Mutating a minibinder against an aminoglycoside adenylyltransferase domain-containing protein

The target was an aminoglycoside adenylyltransferase domain-containing protein from Saccharopolyspora shandongensis.

Target sequence: MRGPAPGRLGLDPEPDRLRAWNLDQLNGHWRSWAEKSLSRKPPRKPLLPAHHVALARVLCPPRLHCTIATGQVITKESATEYALDTFAARWHPLIRMALAHRTGEPAPGGSPEPSELPRLAGEFTLELIADADHS

Starting binder sequence: SEEEEEEELIEYLRFNGFDEKVIQEILSVYRAYKKSKKVAIIILNNLLDKYRDDPKLYPFLKIILSTIKSN

The predicted pose of the binder on its target:
């Protein structure tokens, strides 16, 4: 995990507020979602398959992590590169599958099974949050 | 709760870049689905016709239809 950028050594409170806001988002909304994704409780009346929802959300926490780590707000397009550069290789099949899902492309070879995706997305997100909290 | 589920759906749709008009139309399907699967499918089929040429929305609505029918 990258630590805070050198520009964060100053006394400017806006970088600290941006970091704090992103940490609050990760520890509130995204932690709650990740914990629900690890549950096997059936939804009441879903409109979408669980794996579809999981893949759509995989690249959101990396954007927040990037802002916490670097102070930079990145695009959704840049989030995949950041995630592949930042997180362990074991997560790369999930990250690439999420990009393919976002762009409407077929899942790459070696992609996880759809039934595993809610669990994997939740585990990835919790690991990401733990990494962001210790930075 | 049903309010929490609706809010989560709205957040999901906004996060994935759907505009507010489309979000409200999908919410109409969701609200109908809580009461009647048949009514929800009727509304959804009207949306599929409306957005037949939309390369992002049409496949997304087809996924919703498949999900509702499998339940």
């Amino acid at each position: 995990m990258r630590g805070p950028a050198p520009g964060r050594l100053g006394l400017d409170p806006e970088p600290d507020r941006l970091r704090a806001w992103n940490l609050d988002q990760l520890n509130g909304h995204w932690r709650s979602w990740a914990e629900k994704s690890l549950s096997r409780k059936p939804p009441r009346k879903p409109l979408l398959p669980a794996h579809h929802v999981a893949l759509a959300r995989v690249l959101c926490p990396p954007r927040l992590h990037c802002t916490i780590a670097t102070g930079q707000v990145i695009t959704k397009e840049s989030a995949t590169e950041y995630a592949l550069d930042t997180f362990a290789a074991r997560w790369h099949p999930l990250i690439r599958m999420a990009l393919a899902h976002r762009t409407g492309e077929p899942a790459p070879g070696g992609s996880p099974e759809p039934s595993e995706l809610p669990r994997l997305a939740g585990e990835f997100t919790l690991e990401l949050i733990a990494d962001a909290d210790h930075s | 709760s049903e309010e929490e589920e609706e809010e989560e759906l709205i957040e999901y749709l906004r996060f994935n870049g759907f505009d507010e008009k489309v979000i409200q139309e999908i919410l109409s399907v969701y609200r109908a689905y809580k009461k009647s699967k048949k009514v929800a499918i009727i509304i959804l089929n009207n949306l599929l016709d409306k957005y037949r040429d939309d390369p992002k929305l049409y496949p997304f609505l087809k996924i919703i239809l498949s999900t509702i029918k499998s339940n």

All structures were computer models, and the effects on binding were predicted from them rather than measured.

Step 1 introduced I64L/T67Y into the binder, and predicted affinity decreased sharply. Originally, I64 lay against target L47, while T67 touched the target loop from P46 to P49 and hydrogen-bonded to the L47 backbone. The variant could not be placed reliably on the target, so neither mutation could be singled out.

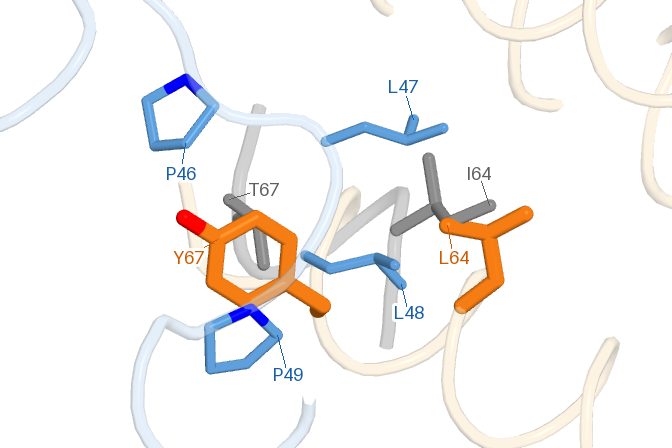
I64L/T67Y beside target P46, L47, L48 and P49, with old side chains gray, new ones orange and target residues blue. The close-ups each come from a single predicted structure, whose polar contacts are dashed; the text counts only contacts that most of the models share.

Step 2, again from the starting design, tried E11D/R52K and left predicted affinity about the same. E11 had rested against target H29, whereas the shorter aspartate only grazed target H29 and R57. Binder position 52, in a loop, made no lasting contact as either residue.

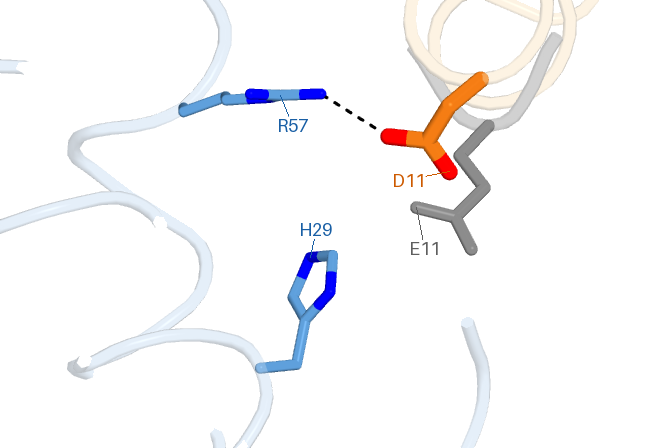
E11D with target H29 and R57.

In step 3, Y12Q/N16W/Y30I was predicted to destabilize the complex greatly. Y12 had covered target L48, V53 and A56, N16 had skimmed target A56, and binder Y30 had met target L47. Removing aromatic rings from these hydrophobic surfaces may have been costly, but there was no dependable model to confirm it.

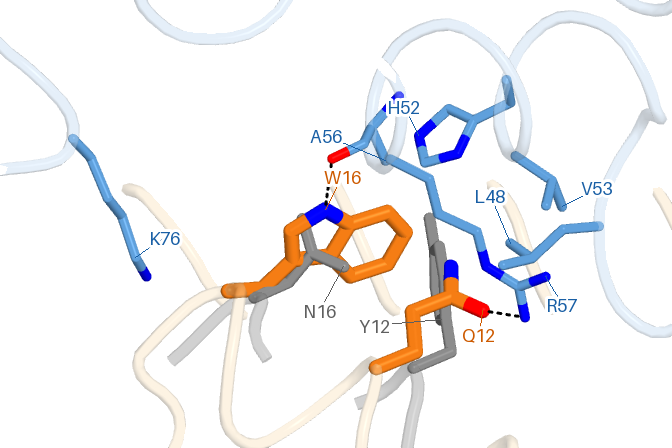
Y12Q and N16W with target L48, H52, V53, A56, R57 and K76.

E5W/V29Y, in step 4, was expected to hurt binding. E5 had only brushed target R44, and V29 target L47. Both replacements were much bulkier, but the variant's placement was uncertain, and such faint original contacts did not explain the loss.

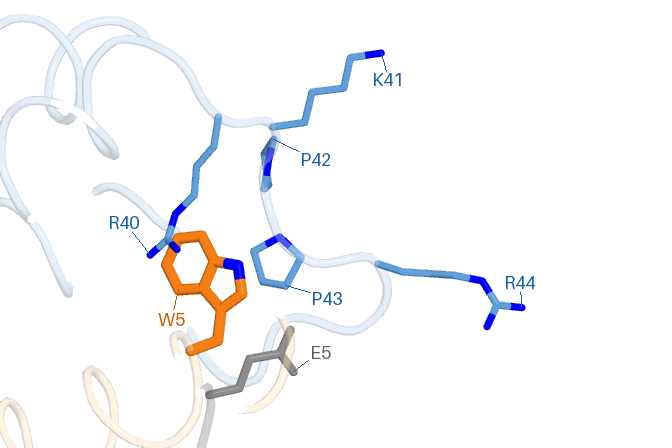
E5W beside the target stretch from R40 to R44.

Predicted affinity decreased with N16E/V29A/I68K in step 5. Of the original residues, only I68 had made substantial contact, against target L47. A charged lysine plausibly suited that leucine poorly, although no reliable structure emerged to separate the mutations.

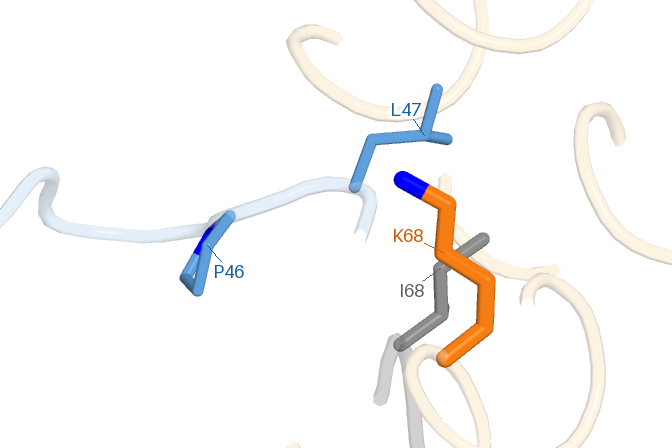
I68K with target P46 and L47.

Step 6 made F60A/I68L, which was predicted to destabilize the complex. F60 had leaned on target L48 and I68 on target L47; the new contacts could not be established. Leucine preserved hydrophobic character while alanine removed a whole ring, making F60A the likelier, though unproven, cause.

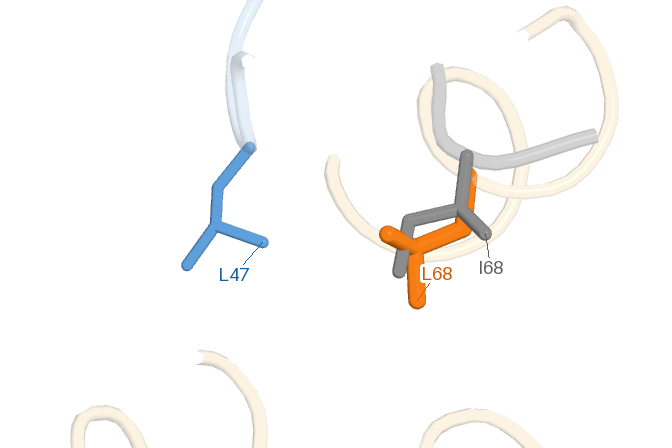
I68L with target L47.

In step 7, F15Y/I26K/Y33K was expected to hurt binding badly. F15 had touched target W30, with a backbone hydrogen bond to target K76. Y33 had lain along target K45 and L47, and I26 had just reached the same leucine. The variant found no convincing position, perhaps because the new lysines disfavored a hydrophobic loop that already carried positive charge.

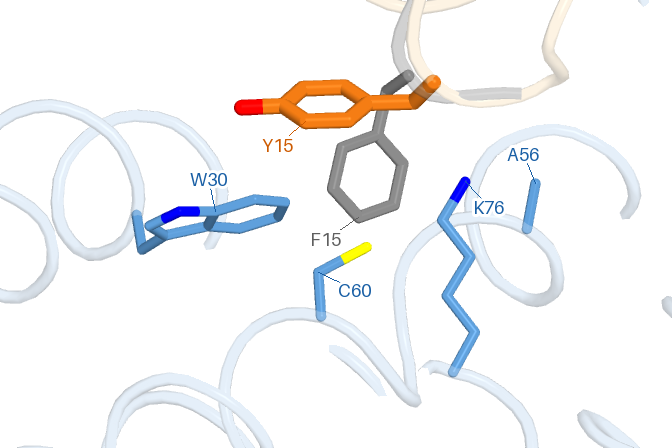
F15Y, overlaid on the earlier design's pose, with target W30, A56, C60 and K76.

Step 8 combined E8Q/Y12V/T67Y, with little change in predicted affinity. Q8 exchanged a salt bridge to target K36 for contact with target R57. V12 kept target V53 and A56 but reached R57 instead of L48, and Y67 covered the target loop without threonine's hydrogen bond. Gains elsewhere, including a salt bridge from binder E11 to target R57, may have offset the losses. Tyrosine could evidently fit at position 67, so its bulk alone seemed insufficient to explain step 1.

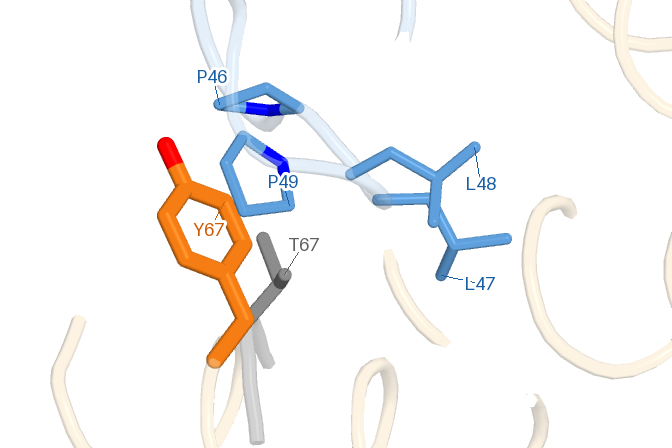
T67Y with target P46, L47, L48 and P49.

Y12H/Y30L, in step 9, was expected neither to help nor to hurt. H12 retained only target V53, while L30 still met target L47. Binder F15 gained contact with target R57 and binder N71 bonded to the target P46 backbone, possibly compensating for the smaller ring at position 12.

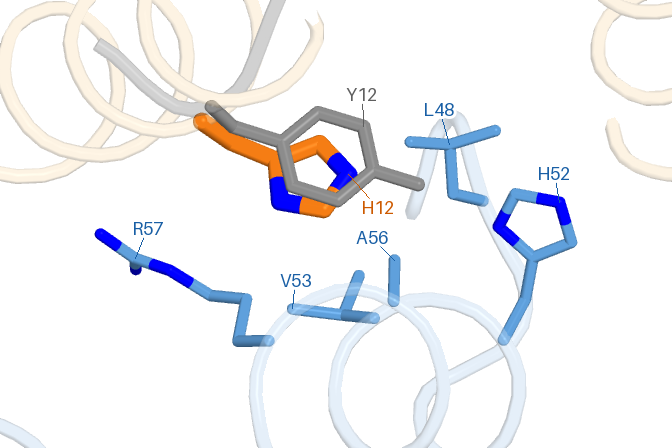
Y12H with target L48, H52, V53, A56 and R57.

Step 10 tested I63L/T67F, and predicted affinity held roughly level. L63 stayed on target H52 and traded P49 for L48. F67 spanned the same target loop as threonine but could not form its side-chain hydrogen bond; the larger nonpolar surface may have made up the difference.

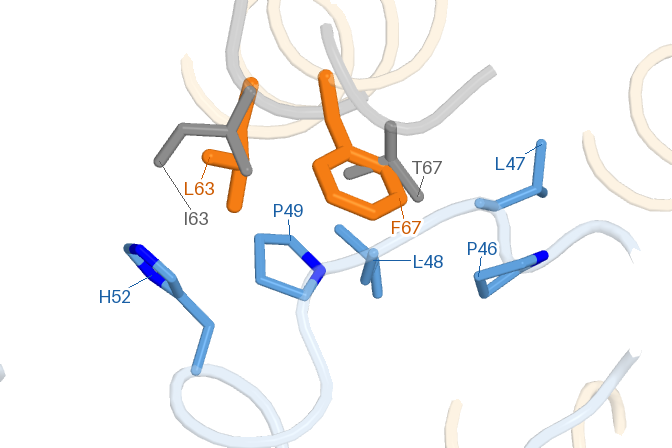
I63L/T67F with target P46 through P49 and H52.

With E8M/Y12F in step 11, the predicted stability of the complex was essentially unchanged. M8 lay against target K36 without a salt bridge, and F12 kept tyrosine's contacts with target L48, V53 and A56. Neither the charge nor the hydroxyl appeared essential here. The starting sequence remained the best design so far.

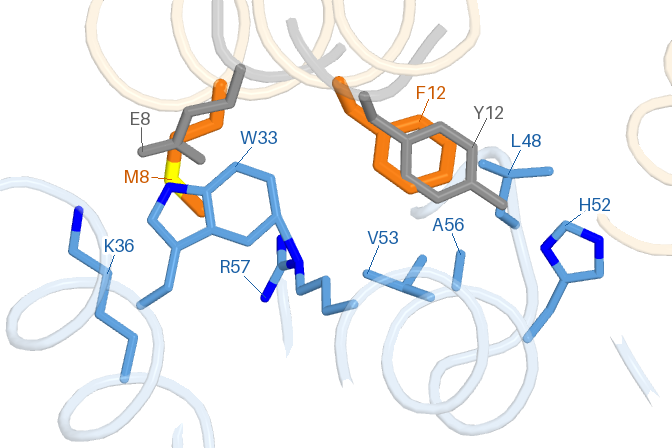
E8M/Y12F with target residues including K36, L48, V53 and A56.

Step 12 introduced Y30F/T67N, and predicted affinity increased. F30 stayed against target L47, while N67 hydrogen-bonded to the backbone of target P46 as well as L47. An amide can both donate and accept hydrogen bonds, which probably suited this exposed backbone. Bonds also appeared from binder Y12 to target H52, and from binder K34 and N71 to the target loop's backbone. Neither mutation was tested alone, and both were carried forward in the best design so far.

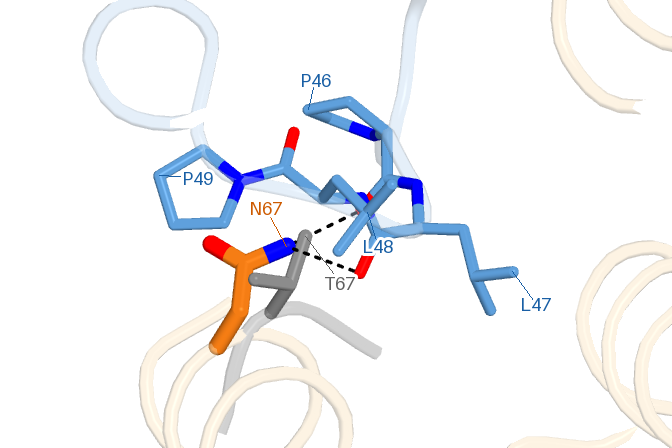
T67N with target P46, L47, L48 and P49.

On that background, Y12F/Y33Q in step 13 was expected to hurt. F12 kept its hydrophobic partners and added target R57, but lost the hydrogen bond to target H52. Q33 bonded to the target K45 backbone yet left target L47, and binder K34 lost its own bond to that backbone. Since Y12F had been tolerated in step 11, the missing ring at position 33 was the stronger suspect.

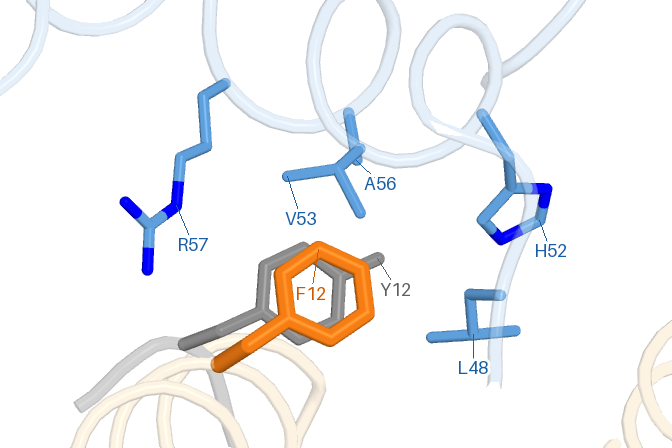
Y12F with target L48, H52, V53, A56 and R57.

In step 14, Y33E/I64H brought a large decrease in predicted affinity. Y33 had covered target K45 and L47, and I64 had nestled against target L47 and L48. No trustworthy arrangement was found for the variant, consistent with polar side chains being poor partners for these leucines.

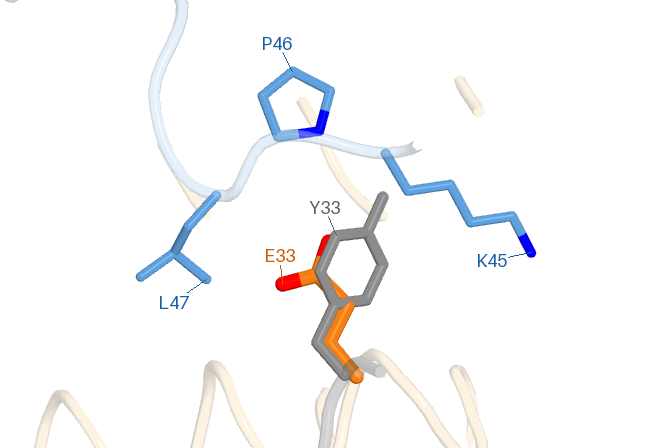
Y33E, overlaid on the earlier design's pose, with target K45, P46 and L47.

Y12P/I26V, in step 15, was predicted to destabilize the complex severely. P12 retained only target A56, giving up L48, V53 and the bond to H52, while position 26 remained marginal. The salt bridge from binder E8 to target K36 also vanished. Proline lacks a backbone amide hydrogen, so it may have disturbed the binder's first helix besides covering less surface.

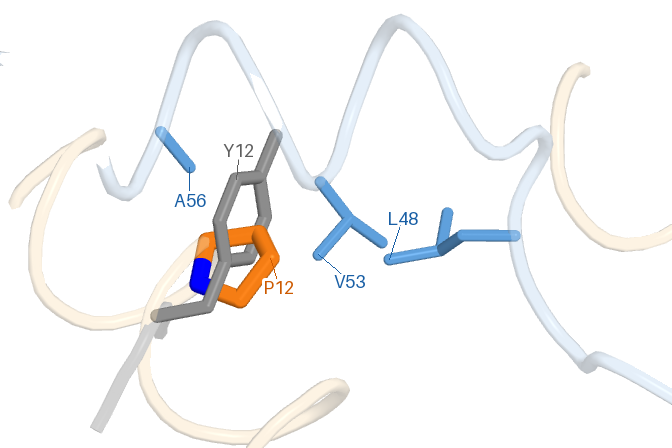
Y12P, with the old binder overlaid on the new pose, beside target L48, V53 and A56.

Step 16 made I63S/N67W, which was expected to hurt greatly. I63 had contacted target P49 and H52, and N67 had bonded to the target loop's backbone. Serine offered less hydrophobic surface and tryptophan lacked the amide. Either could have mattered, as the variant's binding geometry was unresolved.

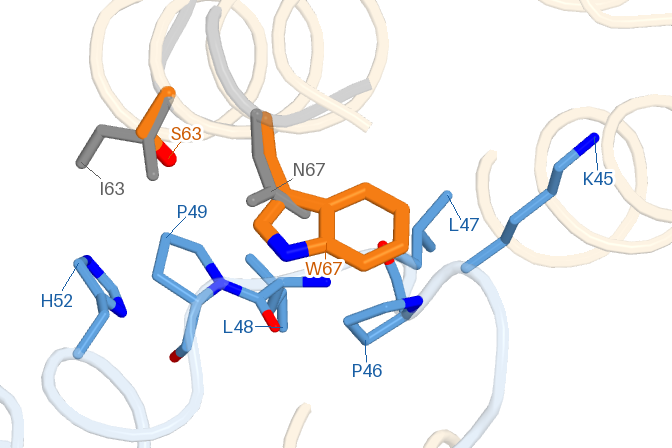
I63S/N67W, overlaid on the earlier design's pose, with target K45 through P49 and H52.

Predicted affinity fell steeply with V29L/N67I in step 17. V29 had scarcely reached target L47, whereas N67 made side-chain hydrogen bonds that isoleucine could not. Their loss may have contributed, but the model was unreliable, and aromatic residues had earlier been tolerated without them. The step 12 variant remained the best design so far.

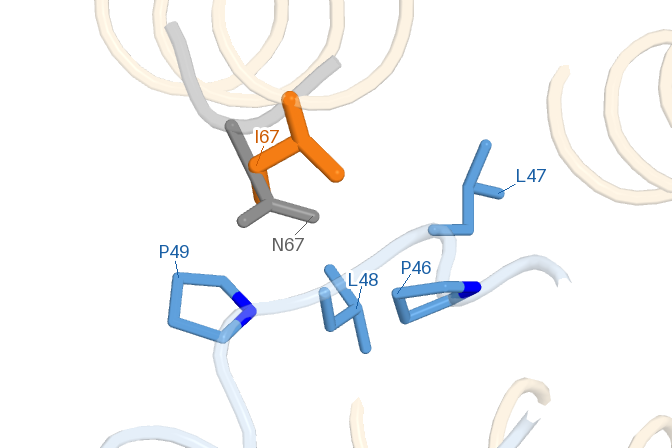
N67I with target P46, L47, L48 and P49.

In step 18, E8D/Y12F/K34Q was predicted to stabilize the complex. D8 preserved the salt bridge to target K36, F12 gave up the bond to target H52 but reached R57, and Q34 bonded to the target K45 backbone while releasing R44. Binder E11 gained a salt bridge to target R57, and binder F15 added target A56 and R57. Closer engagement of that arginine, or less positive charge beside the basic loop, might explain the gain. All three mutations were kept.

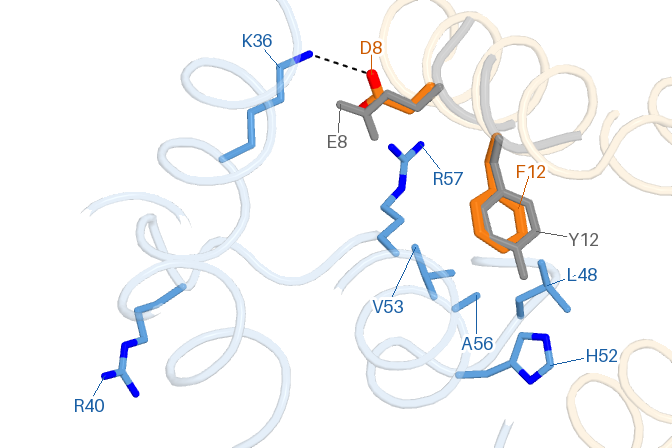
E8D and Y12F with target residues including K36, L48, V53, A56 and R57.

Step 19 added E11D/N16E, which was expected to help. D11 kept the salt bridge to target R57 but left H29, E16 came lightly against target A56, and binder L9 regained target L47. These small shifts did not clearly explain the result, although extra negative charge may have suited the basic surface. Both mutations were retained, even though each had earlier appeared in a combination that brought no gain.

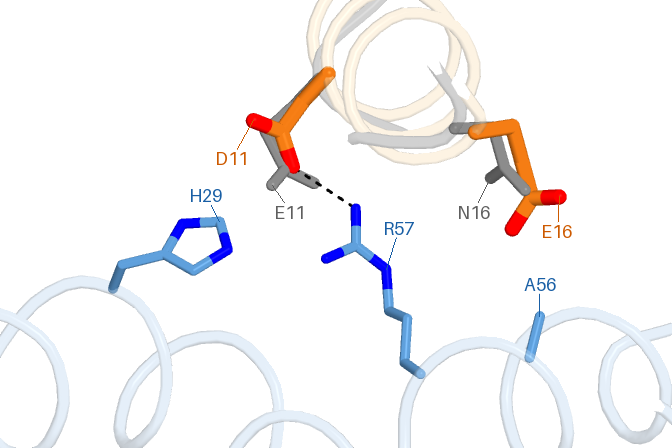
E11D/N16E with target H29, A56 and R57.

The best design overall thus carried E8D/E11D/Y12F/N16E/Y30F/K34Q/T67N. Its interface was modelled with confidence, and its predicted affinity was far above that of the start.

Final binder sequence: SEEEEEEDLIDFLRFEGFDEKVIQEILSVFRAYQKSKKVAIIILNNLLDKYRDDPKLYPFLKIILSNIKSN

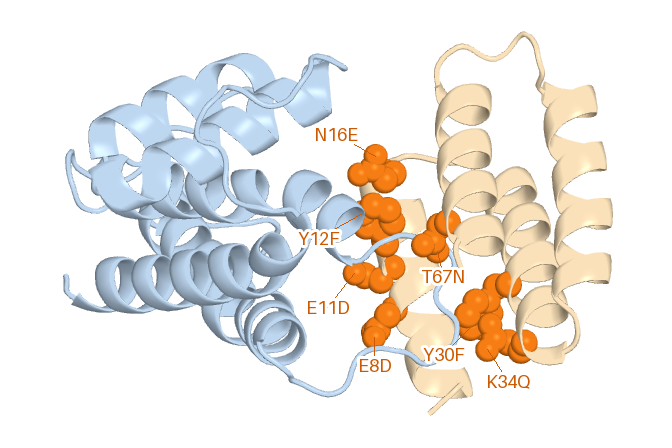
The whole final complex, with the target pale blue, the binder pale orange and side chains that differ from the start as orange spheres.

Above all, the predictions favored a hydrophobic cradle for target L47 and L48, built from binder L9, F30, Y33, F60, I64 and I68. Alongside it, binder F12 and F15 together covered target W30, V53, A56, R57 and C60, and binder I63 met target H52. The best design had aromatic rings at positions 12 and 30, although valine or histidine at 12 and leucine at 30 were tolerated in some combinations.

Around this core, the predictions favored amides at binder positions 34 and 67 to hydrogen-bond with the target backbone from K45 to L47, and short acidic side chains at 8 and 11 to pair with target K36 and R57. They disfavored combinations that placed charged or polar residues at binder positions 26, 33, 64 or 68, shrank 60 or 63, enlarged 29, put proline or glutamine at 12, or replaced N67 with tryptophan or isoleucine. Because every step changed several residues, these preferences were inferred from combinations and may depend on the surrounding sequence.